# Editing a minibinder against a carboxymuconolactone decarboxylase family protein

The target is a carboxymuconolactone decarboxylase family protein from Campylobacterales, or possibly one domain of it.

Target sequence: SKSLSISFFVNDFLSANCFGDYYTRNGLDLKTRELLTLVYLISLGGVDNQVKAHISGNLNMGQSREDLLNIIAALIPYIGYPRALNAIAVLDGLTLKA

Starting binder: YSMERLRELAQELARAVRSGSANKQLDAMMKIVDLLQPGLSEEEKRRIAADLRAEIERMMRELPGSPAARNGRIADDD

Computed backbone of the complex, before any changes:
Amino acid sequence: SKSLSISFFVNDFLSANCFGDYYTRNGLDLKTRELLTLVYLISLGGVDNQVKAHISGNLNMGQSREDLLNIIAALIPYIGYPRALNAIAVLDGLTLKA
Amino acid sequence: YSMERLRELAQELARAVRSGSANKQLDAMMKIVDLLQPGLSEEEKRRIAADLRAEIERMMRELPGSPAARNGRIADDD
């Protein structure tokens, strides 16, 4: 029990360290980092491959399709419809199965 | 946090990115960090935002066809 508990704690702690301490040592958790990066890239424009990668990253960090849609749609007045629709199409391709 | 507040801050960041203002970009990023990861000091938030912005700029310089050093000479034409 004690040996099993220590091994389980070390494995759980190492997983948290790969996620949590890496985030906290850089000062920013990965979910927040991914969201900031995505908004920045969409706003720059012309980086569609990077936008696709970070939409996927945001989904992997647990952001919902609905939340990402809300954020992308809110950017339309500032980035325009073509960029926003491209980002939405990528999101749909990753989240909607035909 | 509320999704309405997050949307407002994302819009602020988008405006700042479009304007090219590093200070406005950092301000908006710090506000998003504060919303999503509260408890950091102002100094910590500023350093995190600056580090992330520099990382994104480095990534952009590594894209194909991204010449690093050409735009300054055009201003000298006057």

All structures and binding effects here are computed rather than measured.

## 1. What does I32L do in the binder's second helix?

It is predicted to stabilize the complex, and it is carried forward. Like isoleucine, Leu32 rests against the target's Leu36, perhaps fitting better because it branches farther from the backbone. Elsewhere, new contacts include a salt bridge from binder Glu55 to target Arg25.

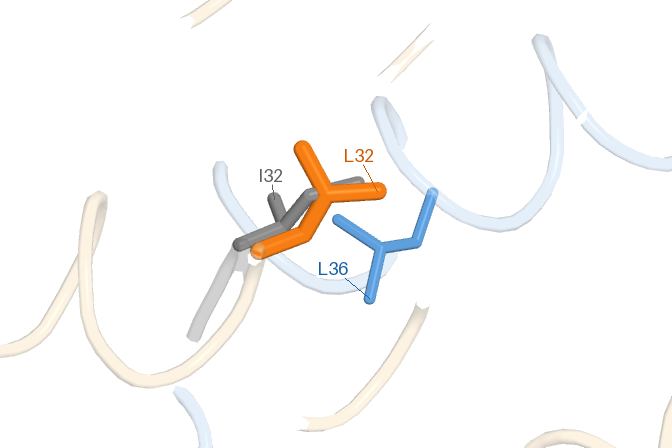
I32L beside target Leu36, with the old side chain gray, the new one orange and target residues blue. In every panel, a dashed line is a polar contact in that particular model; the text goes by what most predictions agree on, which may be fewer bonds.

## 2. Does I74F matter in the binder's tail?

Predicted binding is essentially unchanged, so Ile74 stays. Neither side chain makes lasting contact with the target. The binder's Glu55 loses its salt bridge at no apparent cost.

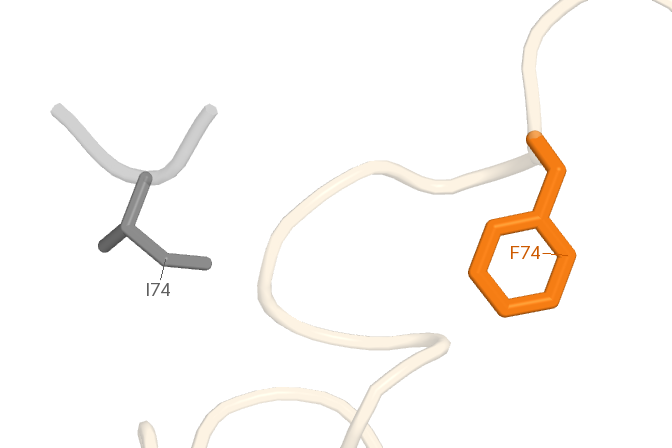
I74F, with no target residue near enough to draw.

## 3. How do R7Y, Q11M, A14Y and L63N fare together?

Computed binding goes down sharply, and all four are dropped. The binder's Tyr7 adds a hydrogen bond to target Asn70, while Tyr14 leaves target Leu75 for Ser43, Tyr78 and Ile79. But Met11 cannot make glutamine's hydrogen bond to the target's Ala74 backbone, and Asn63 only grazes target Gln50. The new rings may crowd the first helix, though no single edit can be blamed.

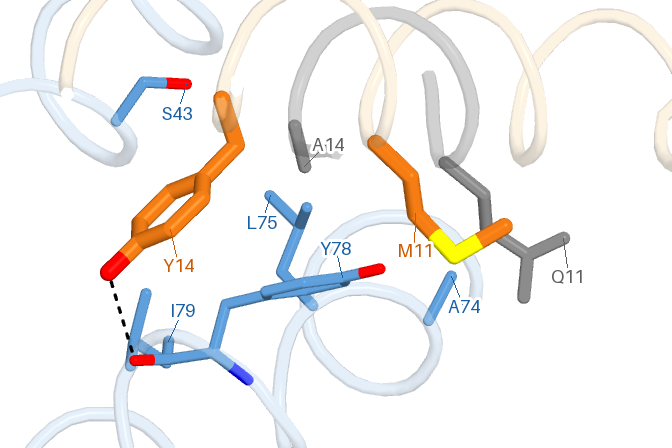
A14Y and Q11M with target Ser43, Ala74, Leu75, Tyr78 and Ile79.

## 4. What comes of pairing R15L with L36N?

Predicted binding is much weaker, and neither edit is kept. Binder Leu15 lies against target Tyr78, as arginine did. Binder Asn36 adds hydrogen bonds to target Thr32 and the Asp29 backbone, but neighboring Gln37 loses its own bond to that backbone and its contact with target Leu28. The two amides may be competing for one site.

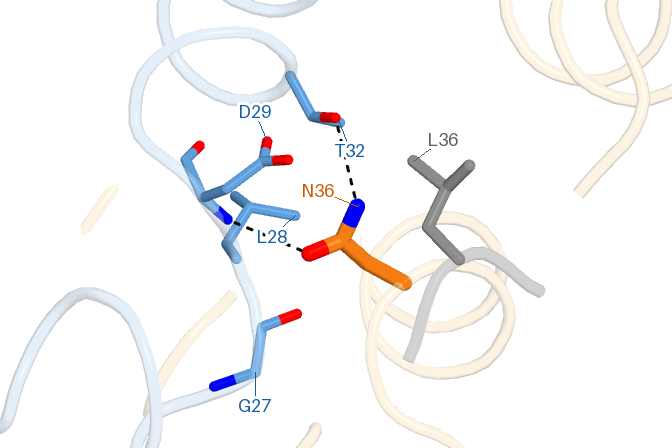
L36N with target Gly27, Leu28, Asp29 and Thr32.

## 5. What happens with Q37T?

It is predicted to diminish binding, so glutamine stays. In the best design so far, Gln37 reaches from a binder loop to hydrogen-bond with the backbone of target Gly27 and Asp29, while lying against Leu28. Threonine bonds only to target Thr32, and the binder shifts. It is probably too short to span that stretch of backbone.

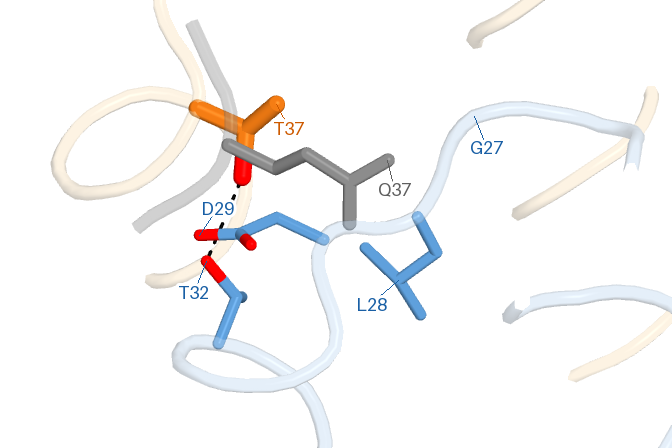
Q37T with target Gly27, Leu28, Asp29 and Thr32.

## 6. What about M59N in the third helix?

Computed binding holds about level, and the edit is not adopted. Binder Met59 only brushes target Leu41, Gln50 and His54, and asparagine is just as loosely placed by Tyr40. There seems to be little packing here to lose.

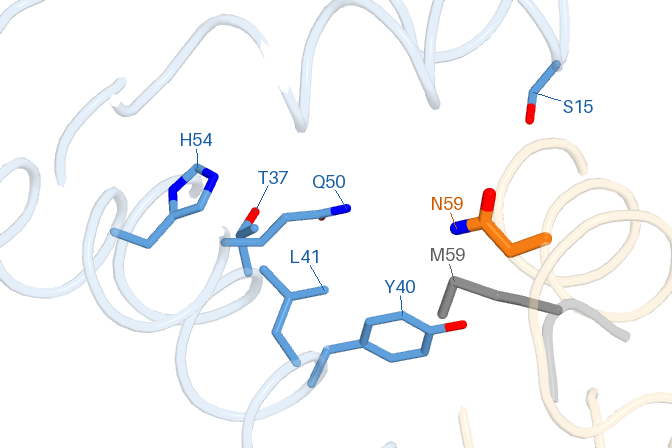
M59N with target residues including Tyr40, Leu41, Gln50 and His54.

## 7. How does Q37S compare?

It is predicted to destabilize the complex and is discarded. Serine keeps the hydrogen bond to the target's Gly27 backbone, but gives up the one to Asp29 and the packing against Leu28 and Asp29. A small hydroxyl apparently does only part of glutamine's job.

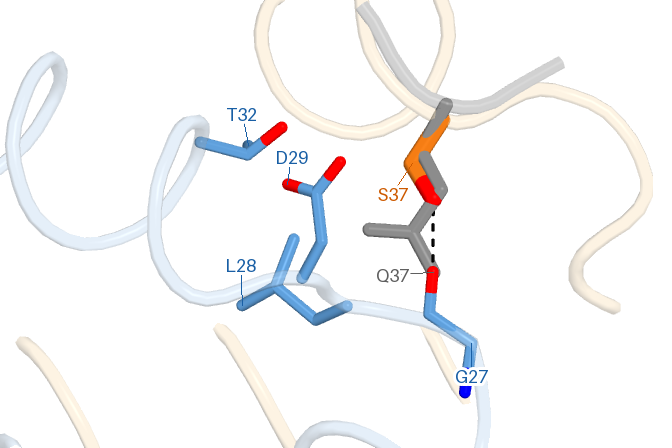
Q37S with target Gly27, Leu28, Asp29 and Thr32.

## 8. What follows from A10V and Q25I?

The pair is predicted to boost binding and joins I32L in the best design so far. Binder Ala10 touched only target Val39, whereas valine also reaches Ile71 and Leu75, plausibly filling a hydrophobic hollow. Binder Ile25 still lies against target Tyr40, without glutamine's hydrogen bond.

The binder also shifts: its Leu6 loses contacts, its Met29 meets target Tyr40, and its Gln37 adds a hydrogen bond to target Thr32. Neither edit can be credited alone.

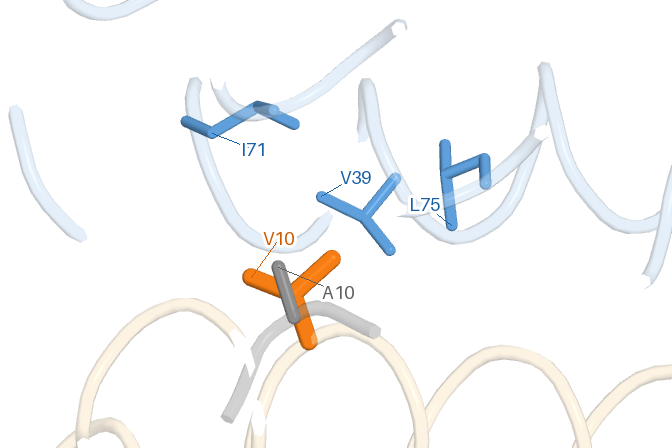
A10V with target Val39, Ile71 and Leu75.

## 9. Where do Q37Y and L63Q lead?

Computed binding goes down steeply, and both are set aside. Binder Tyr37 hydrogen-bonds to target Asp29 and Thr32, but loses glutamine's backbone bonds and its contact with Leu28. Binder Gln63 touches target Leu44, as leucine did. Meanwhile the binder's Ile25 and Met29 come away from target Tyr40, suggesting that the second helix is disturbed.

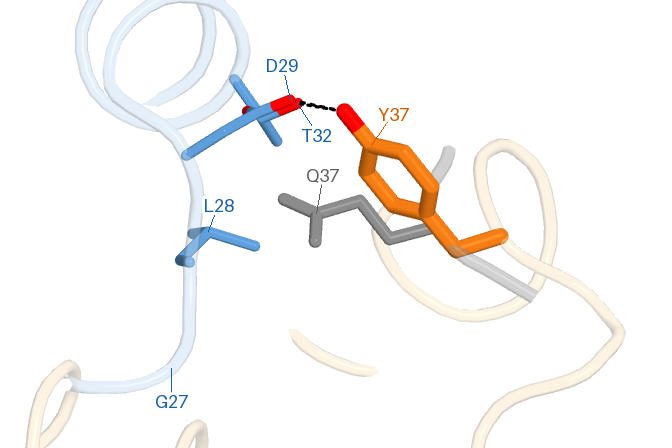
Q37Y with target Gly27, Leu28, Asp29 and Thr32.

## 10. What is the effect of Y1P, M3R, E44T and E55A?

Predicted binding is stronger, and all four are carried forward. Binder position 1 has no stable target contact either way. Position 3 trades glancing contacts with target Asp67 and Asn70 for one with Glu66, and position 44 still skims target Asn26 and Gly27. Ala55 gives up a salt bridge, which by now was with target Arg33. These contacts do not explain the gain.

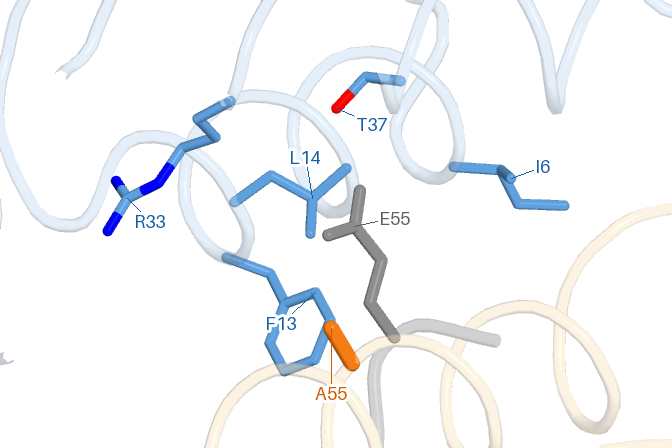
E55A with target residues including Phe13, Arg33 and Thr37.

## 11. What does Q37Y do on its own?

It is predicted to destabilize the complex severely, and Gln37 is retained. Tyrosine touches target Leu28 and Thr32 and hydrogen-bonds to Asp29 and Thr32, yet glutamine's backbone bonds are again missing. The binder moves, and its Ile48 and Asp51 lose hold of target Asn26. The rigid ring seems a poor match for this target loop, and could by itself account for design 9.

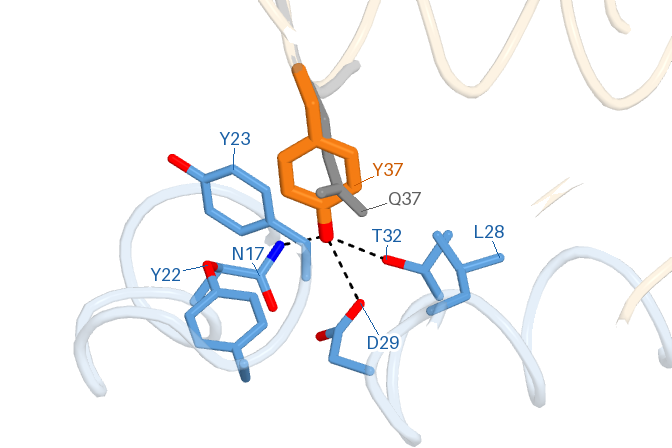
Q37Y with target residues including Leu28, Asp29 and Thr32.

## 12. Does L63F make a difference?

Computed binding scarcely moves, so leucine remains. The ring extends the contact from target Leu44 to Val47 and Gln50, but binder Pro64 loses Val47. The gain and loss may cancel.

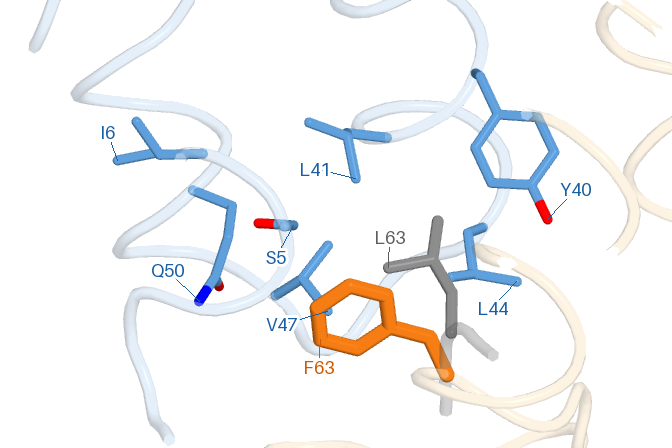
L63F with target residues including Leu44, Val47 and Gln50.

## 13. And what of A55L?

Predicted binding stays about the same, and alanine is kept. Leucine reaches target Arg33, where alanine had no regular partner. As the binder shifts, its Arg47 meets target Asn26 and its Val33 leaves target Leu28, perhaps an even trade.

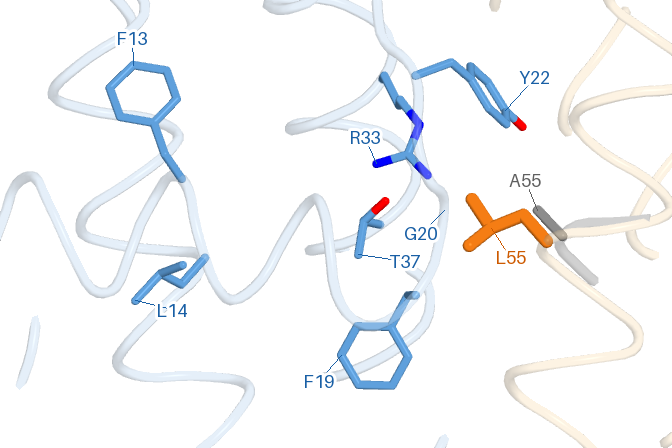
A55L with target residues including Phe13, Arg33 and Thr37.

## 14. How do R18T, M29K, Q37N and I48N play out?

They are predicted to diminish binding greatly, and none is kept. No reliable bound arrangement emerges, so the new contacts are unknown. Previously, binder Arg18 hydrogen-bonded to the backbone of target Ser43 and Leu44, Met29 lay against target Leu36 and Tyr40, and Gln37 and Ile48 held the target loop around Leu28. Shortening two hydrogen-bonding side chains while making two hydrophobic ones polar may remove too many supports.

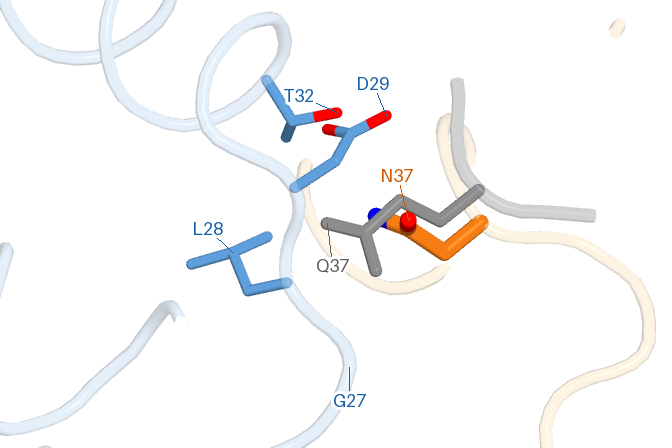
Q37N with target Gly27, Leu28, Asp29 and Thr32.

## 15. What results from R18Q, V33M, I48H and L63E?

Predicted binding is far weaker, and the set is dropped. Binder Gln18 still bonds to the target backbone, at Ser43 and Tyr78. However, Met33 loses valine's contact with target Leu28, His48 keeps Leu28 but loses Asn26 and Gly27, and Glu63 leaves target Leu44 for Ser5. The binder shifts, with its Asp51 releasing target Asn26 and its Leu52 leaving Leu28. A loosened grip on that loop is a plausible cause.

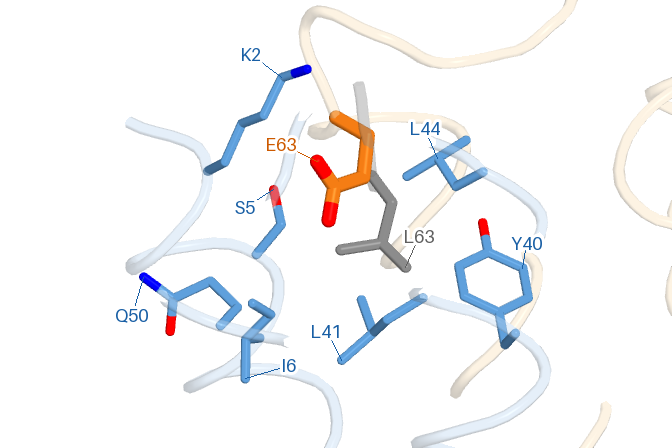
L63E with target residues including Ser5, Leu44 and Gln50.

## 16. What changes with R15E, R18H, L52R and A54P?

Computed binding goes down, and these edits are left behind. Binder Glu15 preserves the hydrogen bond and packing with target Tyr78, while His18 keeps the backbone bond to target Ser43 but not Leu44. Binder Leu52 sat against target Leu28 and Leu36, whereas arginine only grazes Asn17 and Leu28. Pro54 makes no persistent contact but could kink the third helix. Their separate effects are unknown.

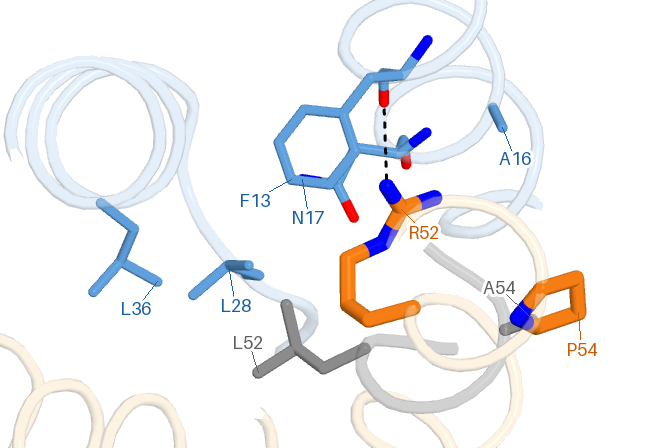
L52R and A54P with target residues including Asn17, Leu28 and Leu36.

## What does this target want from a binder?

The best design overall is design 10, carrying Y1P, M3R, A10V, Q25I, I32L, E44T and E55A. Its interface is modelled with confidence, and its predicted binding is much stronger than the starting binder's.

Final binder: PSRERLRELVQELARAVRSGSANKILDAMMKLVDLLQPGLSEETKRRIAADLRAAIERMMRELPGSPAARNGRIADDD

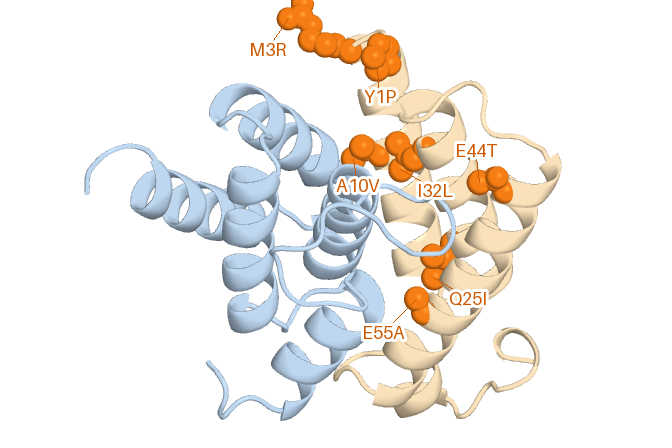
The final complex, with the target pale blue, the binder pale orange and side chains that differ from the start as orange spheres.

The predictions most clearly favor glutamine at binder position 37, long and flexible enough to bond to the backbone of target Gly27 and Asp29. Serine, threonine and tyrosine each fall short.

They also favor aliphatic side chains over the target's hydrophobic surface. The binder's Val10 covers target Val39 and Leu75, its Ile25 and Met29 meet Tyr40, its Leu32 meets Leu36, and its Val33, Ile48 and Leu52 surround Leu28. Of these, only Leu32 was tested alone. Around them, the favored design keeps hydrogen bonds from binder Gln11 to the target's Ala74 backbone, Arg15 to Tyr78, Arg18 to the Ser43 and Leu44 backbone, and Asp51 to Asn26.

On evidence from combined edits, the predictions discourage polar replacements at binder positions 29, 36, 48 and 52, and bulky rings at 7 and 14. Positions 55, 59 and 74 appear tolerant, and 63 accepts phenylalanine, but simply adding contacts at 55 or 63 brings no predicted gain.